The target is nitrogen regulation protein NR(I) from Holospora, possibly as a single domain: MKCLIVDDDPGLLSVMHHYLCHHLPLNWMVYAAPNGLIARKLLHQHRGAHILITDRHMPGETGISLLQFTSEIWPNTRFILISSDQENLTIVKEDQSYVHFPHQQRLEGKGIFLKKPFSMNTLLESVQKLTTV
The starting design is a minibinder of 92 residues: SNGNYIVYGDIDPFDREELEKILKEAKKEDKNGFFAKVIRAFIEKFDKGELSLAEQKVVDRIERTLKNSSPEQKEQFKETYKDGIEFMIKNN

Predicted starting complex, target first:
């Protein structure tokens, strides 16, 4: 199983990576990227990810843009979208997987919205929900 | 690592004097609060040569929070980071 974490906050990225590496099964590979450019390189290098965890608001490429890119190439990727702002965001879970965004952007796939502030245990629970059963 | 790796931006390593300055700022916020407890624990690790790169990035984030954040933002930091940082200190 492959998990990619993307966040421009190096401290939060370090804490998330450490926590998931120690609580997920040893056969998981957890990668961390500080931005969309590095995230895209890691996705290509590892031929996608099973879970993409991304901050919505990042300098340069947004989390939504990164998720759209990932869904077009690796449509089975599941996602966790992190944001402090829930305005104009709709997540349809389980029976219809898309997210509606203000600029007519539409994201296909299965995901969870994770509002800041969140604990590392809440993050882990969200990952576990997306890995089935 | 076990085939896992992280791609971070580089930071300059903290020296002992810088860590003491951050501890002083953390004590101004709350002498016995979360920030002061964490920075003391990281100074203890530093003195043993055991402060990891990941922990140094957490120190950098704490310093920025102490300098630049409202009381509400500091509480949001504690809510988000607390269980992860405590685990990191205990299970390095």
């Amino acid at each position: 199983m492959k998990c990619l974490i993307v966040d421009d906050d190096p401290g939060l990225l370090s804490v998330m990576h450490h926590y998931l590496c120690h609580h997920l099964p040893l056969n998981w590979m957890v990668y961390a990227a500080p931005n969309g450019l590095i995230a895209r390189k890691l996705l290509h290098q590892h031929r996608g990810a099973h879970i993409l965890i991304t901050d919505r608001h990042m300098p340069g490429e947004t989390g939504i843009s990164l998720l759209q890119f990932t869904s077009e190439i690796w449509p089975n990727t599941r996602f966790i979208l992190i944001s402090s702002d829930q305005e104009n965001l709709t997540i349809v879970k389980e029976d219809q997987s898309y997210v509606h965004f203000p600029h007519q952007q539409r994201l296909e796939g299965k995901g969870i919205f994770l509002k800041k502030p969140f604990s590392m245990n809440t993050l882990l629970e969200s990952v576990q929900k997306l890995t089935t059963v | 690592s076990n085939g896992n790796y992280i791609v971070y931006g580089d930071i300059d390593p903290f020296d002992r004097e810088e860590l003491e300055k951050i501890l002083k700022e953390a004590k101004k916020e709350d002498k016995n609060g979360f920030f002061a407890k964490v920075i003391r624990a990281f100074i203890e690790k530093f003195d043993k040569g055991e402060l990891s790169l990941a922990e140094q990035k957490v120190v950098d984030r704490i310093e920025r929070t102490l300098k630049n954040s409202s009381p509400e933002q500091k509480e949001q930091f504690k809510e988000t980071y607390k269980d992860g940082i405590e685990f990191m200190i205990k299970n390095n």
Every structure and every binding outcome described here is a computer prediction, not a measurement.

The first mutant combines four substitutions in the binder: N4E on strand 1, and E79L, Y81R and I85R on helix 4. Computed binding goes down sharply, so the starting design remains the incumbent. In that design, N4 packs on the target's C21 and hydrogen-bonds to the backbone of V30, E79 rests on P117, and Y81 reaches D9, G11, L12 and V15. The model finds no reliable placement for the mutant, so its new contacts cannot be read. One plausible contributor is I85R, which puts a charge near the nonpolar V15 of the target, but the four changes are not separated.

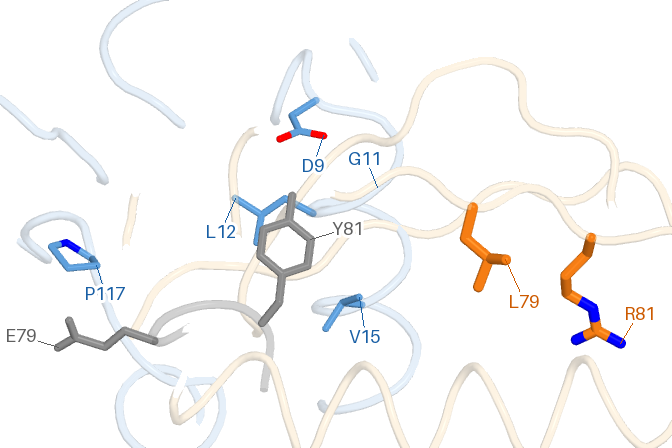
Binder substitutions Y81R and E79L, old side chains gray and new ones orange, laid onto the earlier design's pose, with target residues D9, G11, L12, V15 and P117 in blue. Dashes in these pictures mark polar contacts in a single prediction; the discussion ignores those that don't recur across predictions.

The next mutant carries a single substitution, K57F, on binder helix 3. Computed binding goes up, and F57 is carried forward in the new incumbent. Both the old lysine and the new phenylalanine pack on the target's P10, so the partner stays the same while the chemistry changes. An aromatic ring probably suits a proline surface better than a charged, flexible chain does. The gain comes despite a small loss elsewhere, as the binder's Y5 no longer packs on H46 of the target.

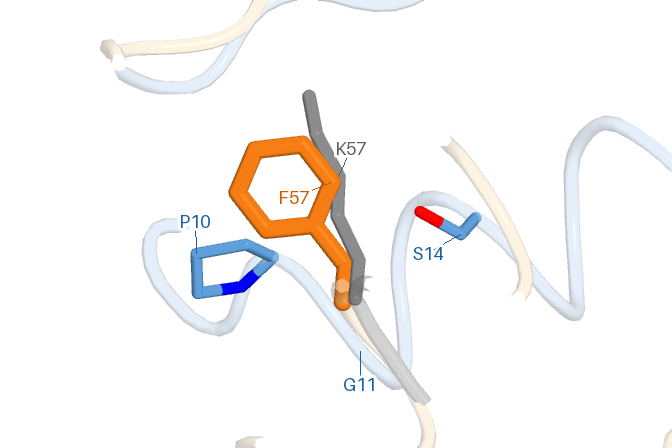
Binder substitution K57F, with target residues P10, G11 and S14.

N91H follows, in the loop at the binder's C-terminal end. Computed binding goes up again, and H91 joins the incumbent. Before and after, residue 91 uses its backbone to hydrogen-bond with the target's H18, a contact that does not depend on the side chain. The only other recorded difference is that V7, on strand 1, now packs on the target's P34. These contacts do not really explain the gain.

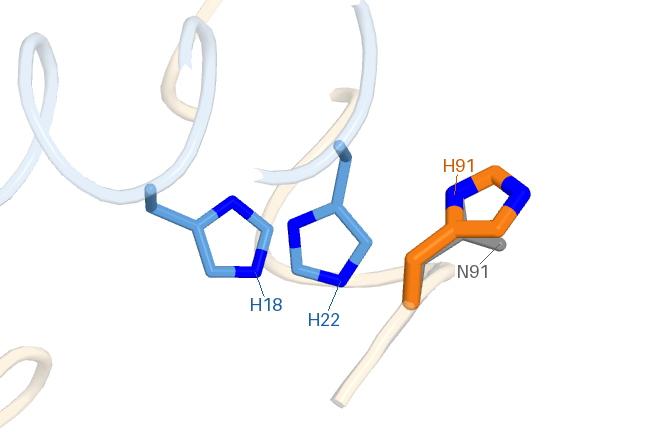
Binder substitution N91H, with target residues H18 and H22.

Four substitutions come together in the next mutant: V7W on strand 1, R61K on helix 3, and Y81I and F87Q on helix 4. Computed binding goes down steeply, and the incumbent stands. There, V7 pairs with A32 of the target through backbone hydrogen bonds and packs on P34 and I38. R61 forms a salt bridge with D9, Y81 hydrogen-bonds to D9 and to the backbone of L12, and F87 packs among H18, Y19, H22 and H23. The mutant has no dependable modelled pose. Replacing the aromatic F87 with a polar, ringless glutamine may contribute, though no single change can be blamed.

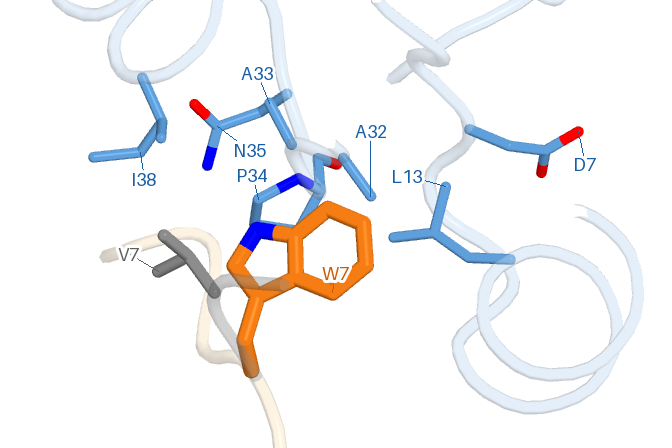
Binder substitution V7W, laid onto the earlier design's pose, with target residues D7, L13, A32, A33, P34, N35 and I38.

Next come Y8L, in the loop after strand 1, and F57Y, on helix 3. Computed binding goes up, and both substitutions enter the incumbent. Y8 packs on the target's S14, whereas L8 packs on P10. Residue 57 stays against P10 with either ring, and I6 of the binder gains packing on S14. A nonpolar leucine beside proline is a reasonable match, and tyrosine keeps the aromatic character at position 57. The two effects cannot be told apart.

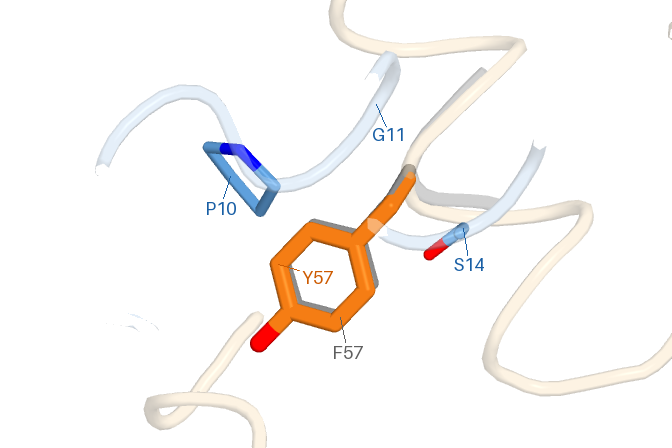
Binder substitution F57Y, with target residues P10, G11 and S14.

The following mutant changes R61S on helix 3 and Q76E, E79Q and Y81T on helix 4. Computed binding goes up, and all four substitutions are carried forward. S61 replaces the salt bridge to the target's D9 with a hydrogen bond to that residue and another to the backbone of G11. E76 leaves P117 to hydrogen-bond with S84 and pack on K116, while Q79 stays on P117. T81 gives up the hydrogen bonds of Y81 to D9 and L12, keeping only slight contact with L12 and V15. Elsewhere, the binder's Y5 loses its hydrogen bond to H46, while V7, L8 and T80 gain packing on L42, L13 and L12 respectively. The negative charge of E76 near the positive K116 is a likely help, but the gain belongs to the set.

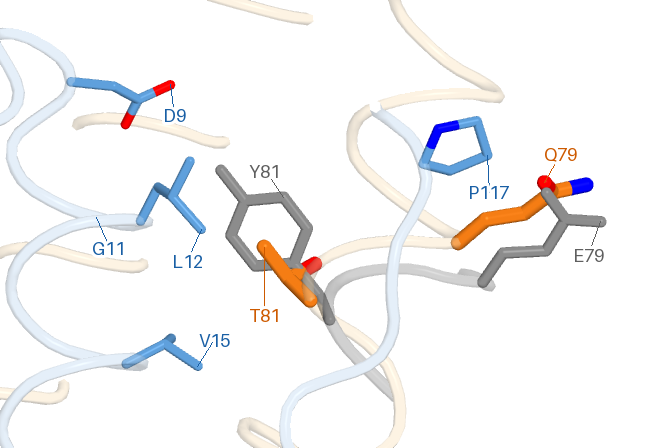
Binder substitutions Y81T and E79Q, with target residues D9, G11, L12, V15 and P117.

I6V, on strand 1, is then paired with D83G, on helix 4. Computed binding holds level, and the incumbent is kept. I6 packs on the target's S14, H17 and A32. D83 packs on S119 and M120, and its side chain hydrogen-bonds to the backbone of M120 and N121. Neither V6 nor G83 keeps a steady contact. Losing so much without a computed penalty is not explained by the contacts, and suggests that this pair matters less than its contact list implies.

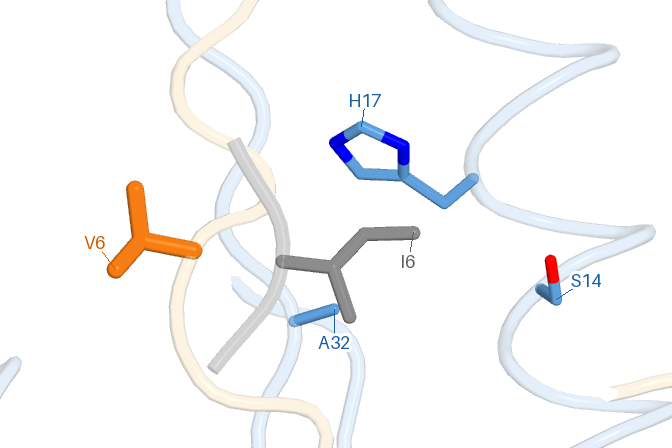
Binder substitution I6V, with target residues S14, H17 and A32.

Another pair follows: G3L, in the loop before strand 1, and V58A, on helix 3. Computed binding goes down by a large margin, leaving the incumbent in place. G3 only grazes M29, V30 and Y31 of the target, and L3 only grazes H17 and V30. V58 packs on G11, a contact that A58 nearly loses, plausibly because alanine is smaller. The binder's Y5 also loses its backbone hydrogen bond to H17, V7 its packing on L42, and L8 its packing on L13. E76 gains contact with P117. Which substitution does the damage is unresolved.

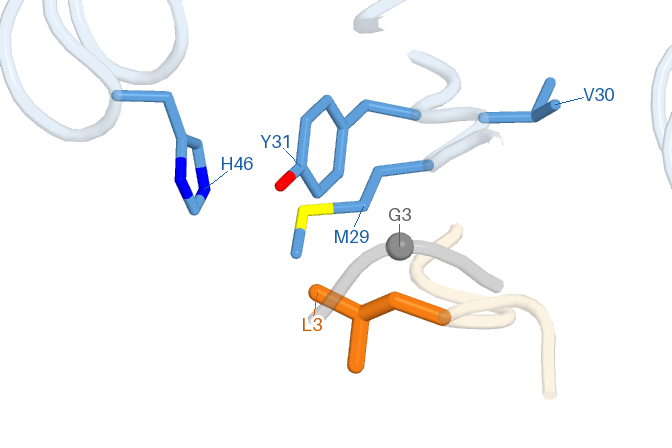
Binder substitution G3L, with target residues M29, V30, Y31 and H46.

The next mutant spreads four substitutions along the binder: N2Q near the start, D60N and R64Q on helix 3, and F77A on helix 4. Computed binding goes down heavily, and the incumbent is unchanged. None of the original residues holds the target firmly: N2 and R64 have no steady contact, D60 brushes P10, and F77 brushes D9. The mutant's pose is unreliable. So large a fall is not explained by such light contacts.

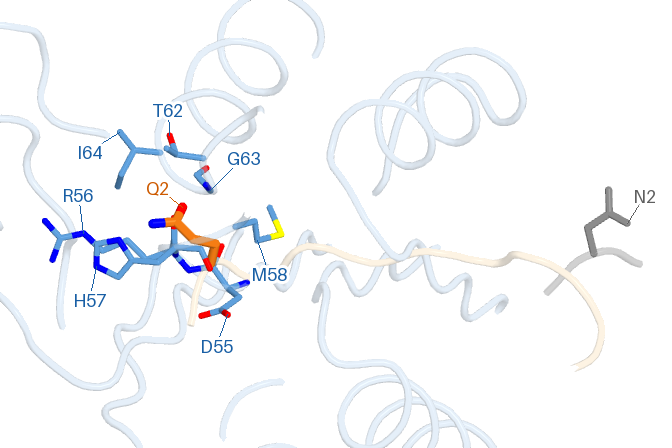
Binder substitution N2Q, laid onto the earlier design's pose, with target residues D55, R56, H57, M58, T62, G63 and I64.

K24E reverses a charge on binder helix 1. Computed binding barely moves, and K24 stays in the incumbent. Neither side chain has a steady contact with the target, which fits the flat result. The one recorded loss is the backbone hydrogen bond from the binder's Y5 to H17.

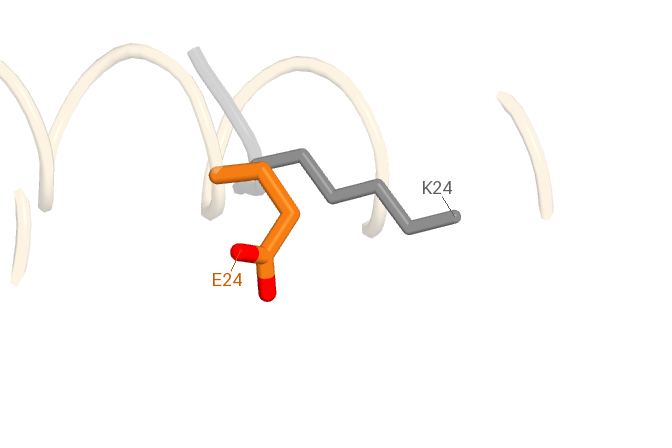
Binder substitution K24E, with no target residue close enough to be drawn.

I6H, on strand 1, arrives with A54T, on helix 3. Computed binding is essentially unchanged, so neither substitution is adopted. H6 gives up the packing of I6 on the target's S14 and H17 and only skims A32. T54, by contrast, packs on S14, which A54 merely brushed. The new contact may offset part of the loss, which also includes the packing of the binder's N4 on C21.

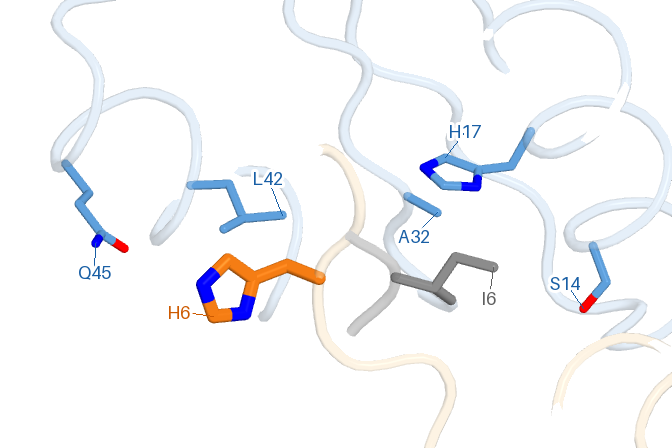
Binder substitution I6H, with target residues S14, H17, A32, L42 and Q45.

M88H stands alone in the next mutant, on helix 4. Computed binding goes down greatly, and M88 remains in the incumbent. The methionine packs on the target's V15 and H18, whereas the histidine mutant has no trustworthy pose. A ring may be a poor substitute here for methionine's flexible, nonpolar chain.

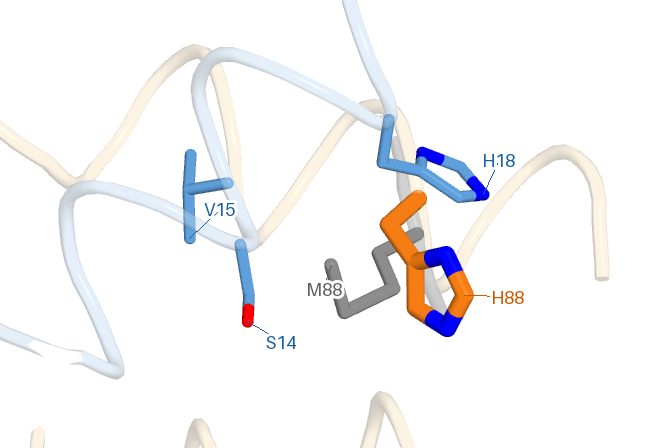
Binder substitution M88H, laid onto the earlier design's pose, with target residues S14, V15 and H18.

At the same position, M88F swaps methionine for a nonpolar ring. Computed binding again goes down by a wide margin, and the incumbent survives. This time the pose is clear: F88 still packs on the target's V15 and H18, and adds S14. The contacts therefore do not account for the fall. They do show that nonpolar character and more partners are not enough at this position.

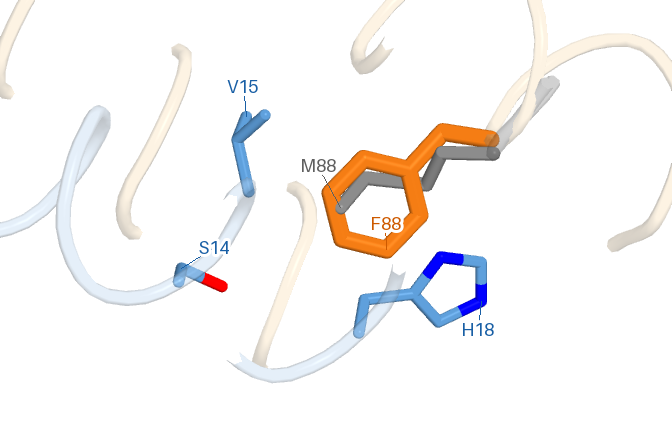
Binder substitution M88F, with target residues S14, V15 and H18.

G3M and L8N, in the loops on either side of strand 1, make up the next mutant. Computed binding stays about where it was, and the incumbent is retained. M3 touches only V30 of the target, and lightly. L8 packs on L13, while N8 spreads faint contacts over P10, L13, S14 and P34. That spread may make up for the lost nonpolar packing.

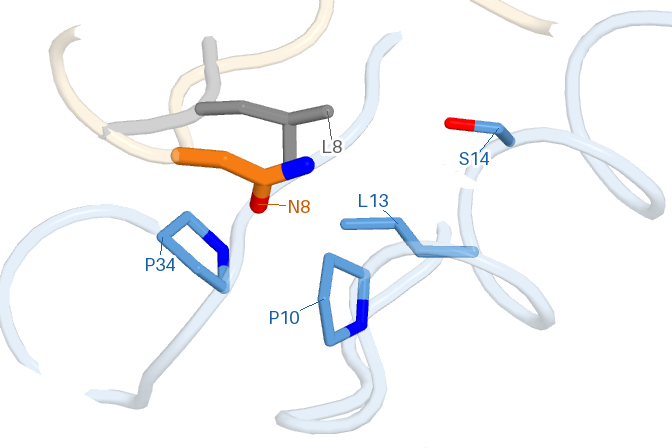
Binder substitution L8N, with target residues P10, L13, S14 and P34.

D83M and G84W then change neighbors on helix 4. Computed binding goes down severely, and the incumbent holds. D83 packs on the target's S119 and M120 and hydrogen-bonds to the backbone of M120 and N121, while G84 lies lightly against V15, Y19 and M120. The model loses its confident placement of the mutant. Tryptophan's bulk in place of glycine is a plausible cause, although D83M changes at the same time.

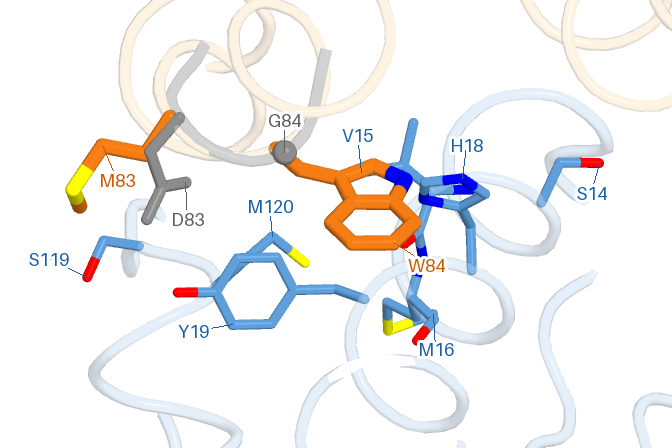
Binder substitutions G84W and D83M, laid onto the earlier design's pose, with target residues S14, V15, M16, H18, Y19, S119 and M120.

The next mutant joins N4V on strand 1, V58T on helix 3, and D83N and G84W on helix 4. Computed binding goes down drastically, and none of the four is kept. In the incumbent, N4 packs on the target's C21 and V58 on G11, with D83 and G84 placed as before. The mutant's pose is again uncertain. The bulk of W84 is once more a reasonable suspect, but three other changes accompany it.

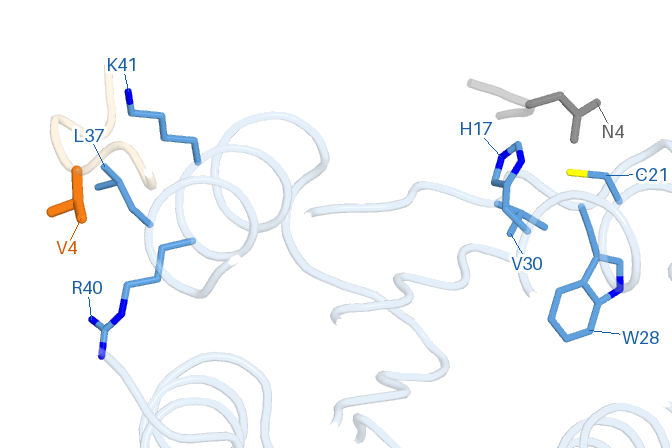
Binder substitution N4V, laid onto the earlier design's pose, with target residues H17, C21, W28, V30, L37, R40 and K41.

V7Y is a lone substitution on strand 1. Computed binding shows no real change, and V7 stays. Y7 keeps the backbone hydrogen bonds with the target's A32 and the packing on I38, but loses L42. Keeping the backbone pairing probably helps the strand tolerate the larger side chain.

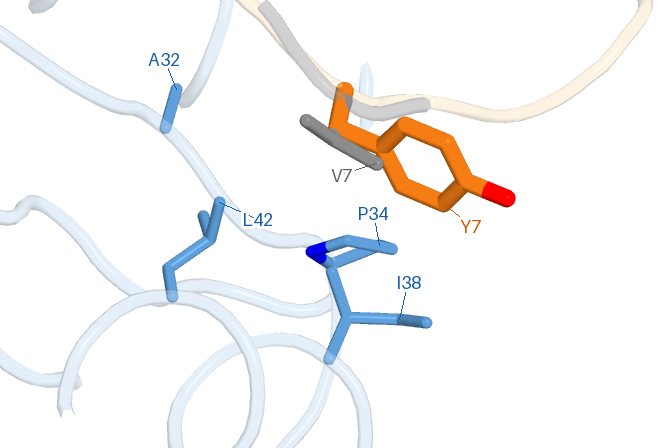
Binder substitution V7Y, with target residues A32, P34, I38 and L42.

The last mutant combines I6V on strand 1, A54L and D60S on helix 3, and F87Y on helix 4. Computed binding is flat, and the incumbent is not replaced. V6 still packs on the target's H17 and A32 but not S14, and L54 packs on S14 and H18. S60 loses the light touch on P10. Y87 keeps all four of F87's partners, H18, Y19, H22 and H23, as might be expected when one aromatic ring replaces another.

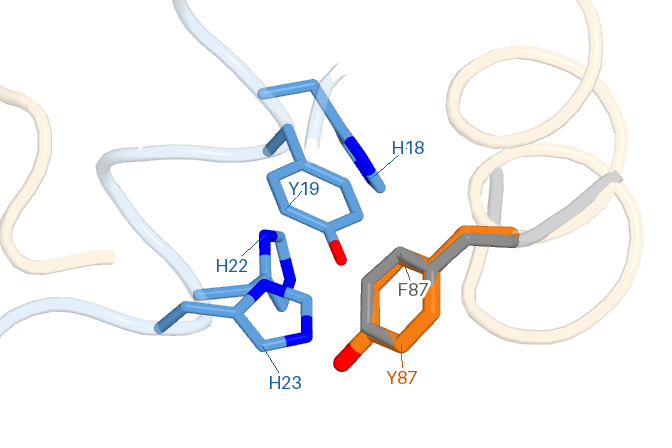
Binder substitution F87Y, with target residues H18, Y19, H22 and H23.

The best design overall is the mutant that introduced S61, E76, Q79 and T81, which also carries L8, Y57 and H91. Its computed binding is far above that of the starting design: SNGNYIVLGDIDPFDREELEKILKEAKKEDKNGFFAKVIRAFIEKFDKGELSLAEQYVVDSIERTLKNSSPEQKEEFKQTTKDGIEFMIKHN

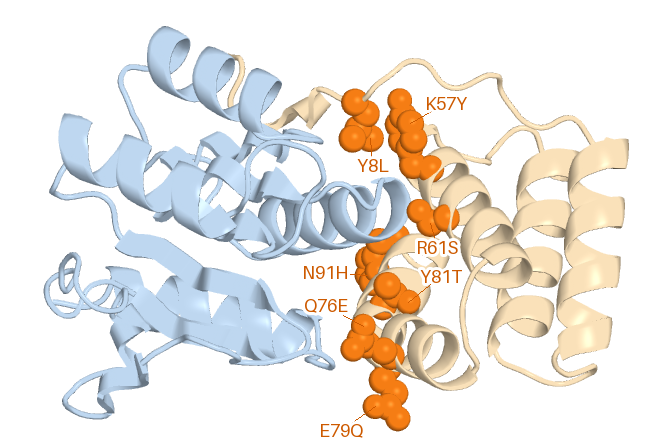
The whole final complex, target pale blue and binder pale orange, with the side chains that differ from the start as orange spheres.

The predictions favor a binder that lays strand 1 along the target's A32 and sets helices 3 and 4 against the stretch from D9 to H23 and the loop from K116 to S119. Position 57 favors an aromatic side chain against P10: phenylalanine raises computed binding by itself, and tyrosine is kept in a pair that raises it further. Position 88 favors methionine, since histidine and phenylalanine each fail there alone. At 87, an aromatic residue suits the patch of H18, Y19, H22 and H23; tyrosine is tolerated, while glutamine appears only in a failing group.

Small or polar side chains work at 61, 76 and 79, where serine meets D9 and G11, glutamate meets S84 and K116, and glutamine meets P117, though these arrived together with T81. Valine is the safer choice at 58, as alanine and threonine occur only in mutants that fall. H91 helps for reasons the contacts leave open.

Other positions are more forgiving. Position 7 accepts tyrosine, position 6 accepts valine or histidine, and position 8 accepts asparagine, the last two only as tested alongside other changes. D83 makes several contacts, yet glycine there, paired with I6V, costs nothing in the predictions. The main things to avoid are tryptophan at 84 and, more tentatively, a positive charge at 85, since both were tested only in combination. A longer contact list is no guarantee either, as M88F shows.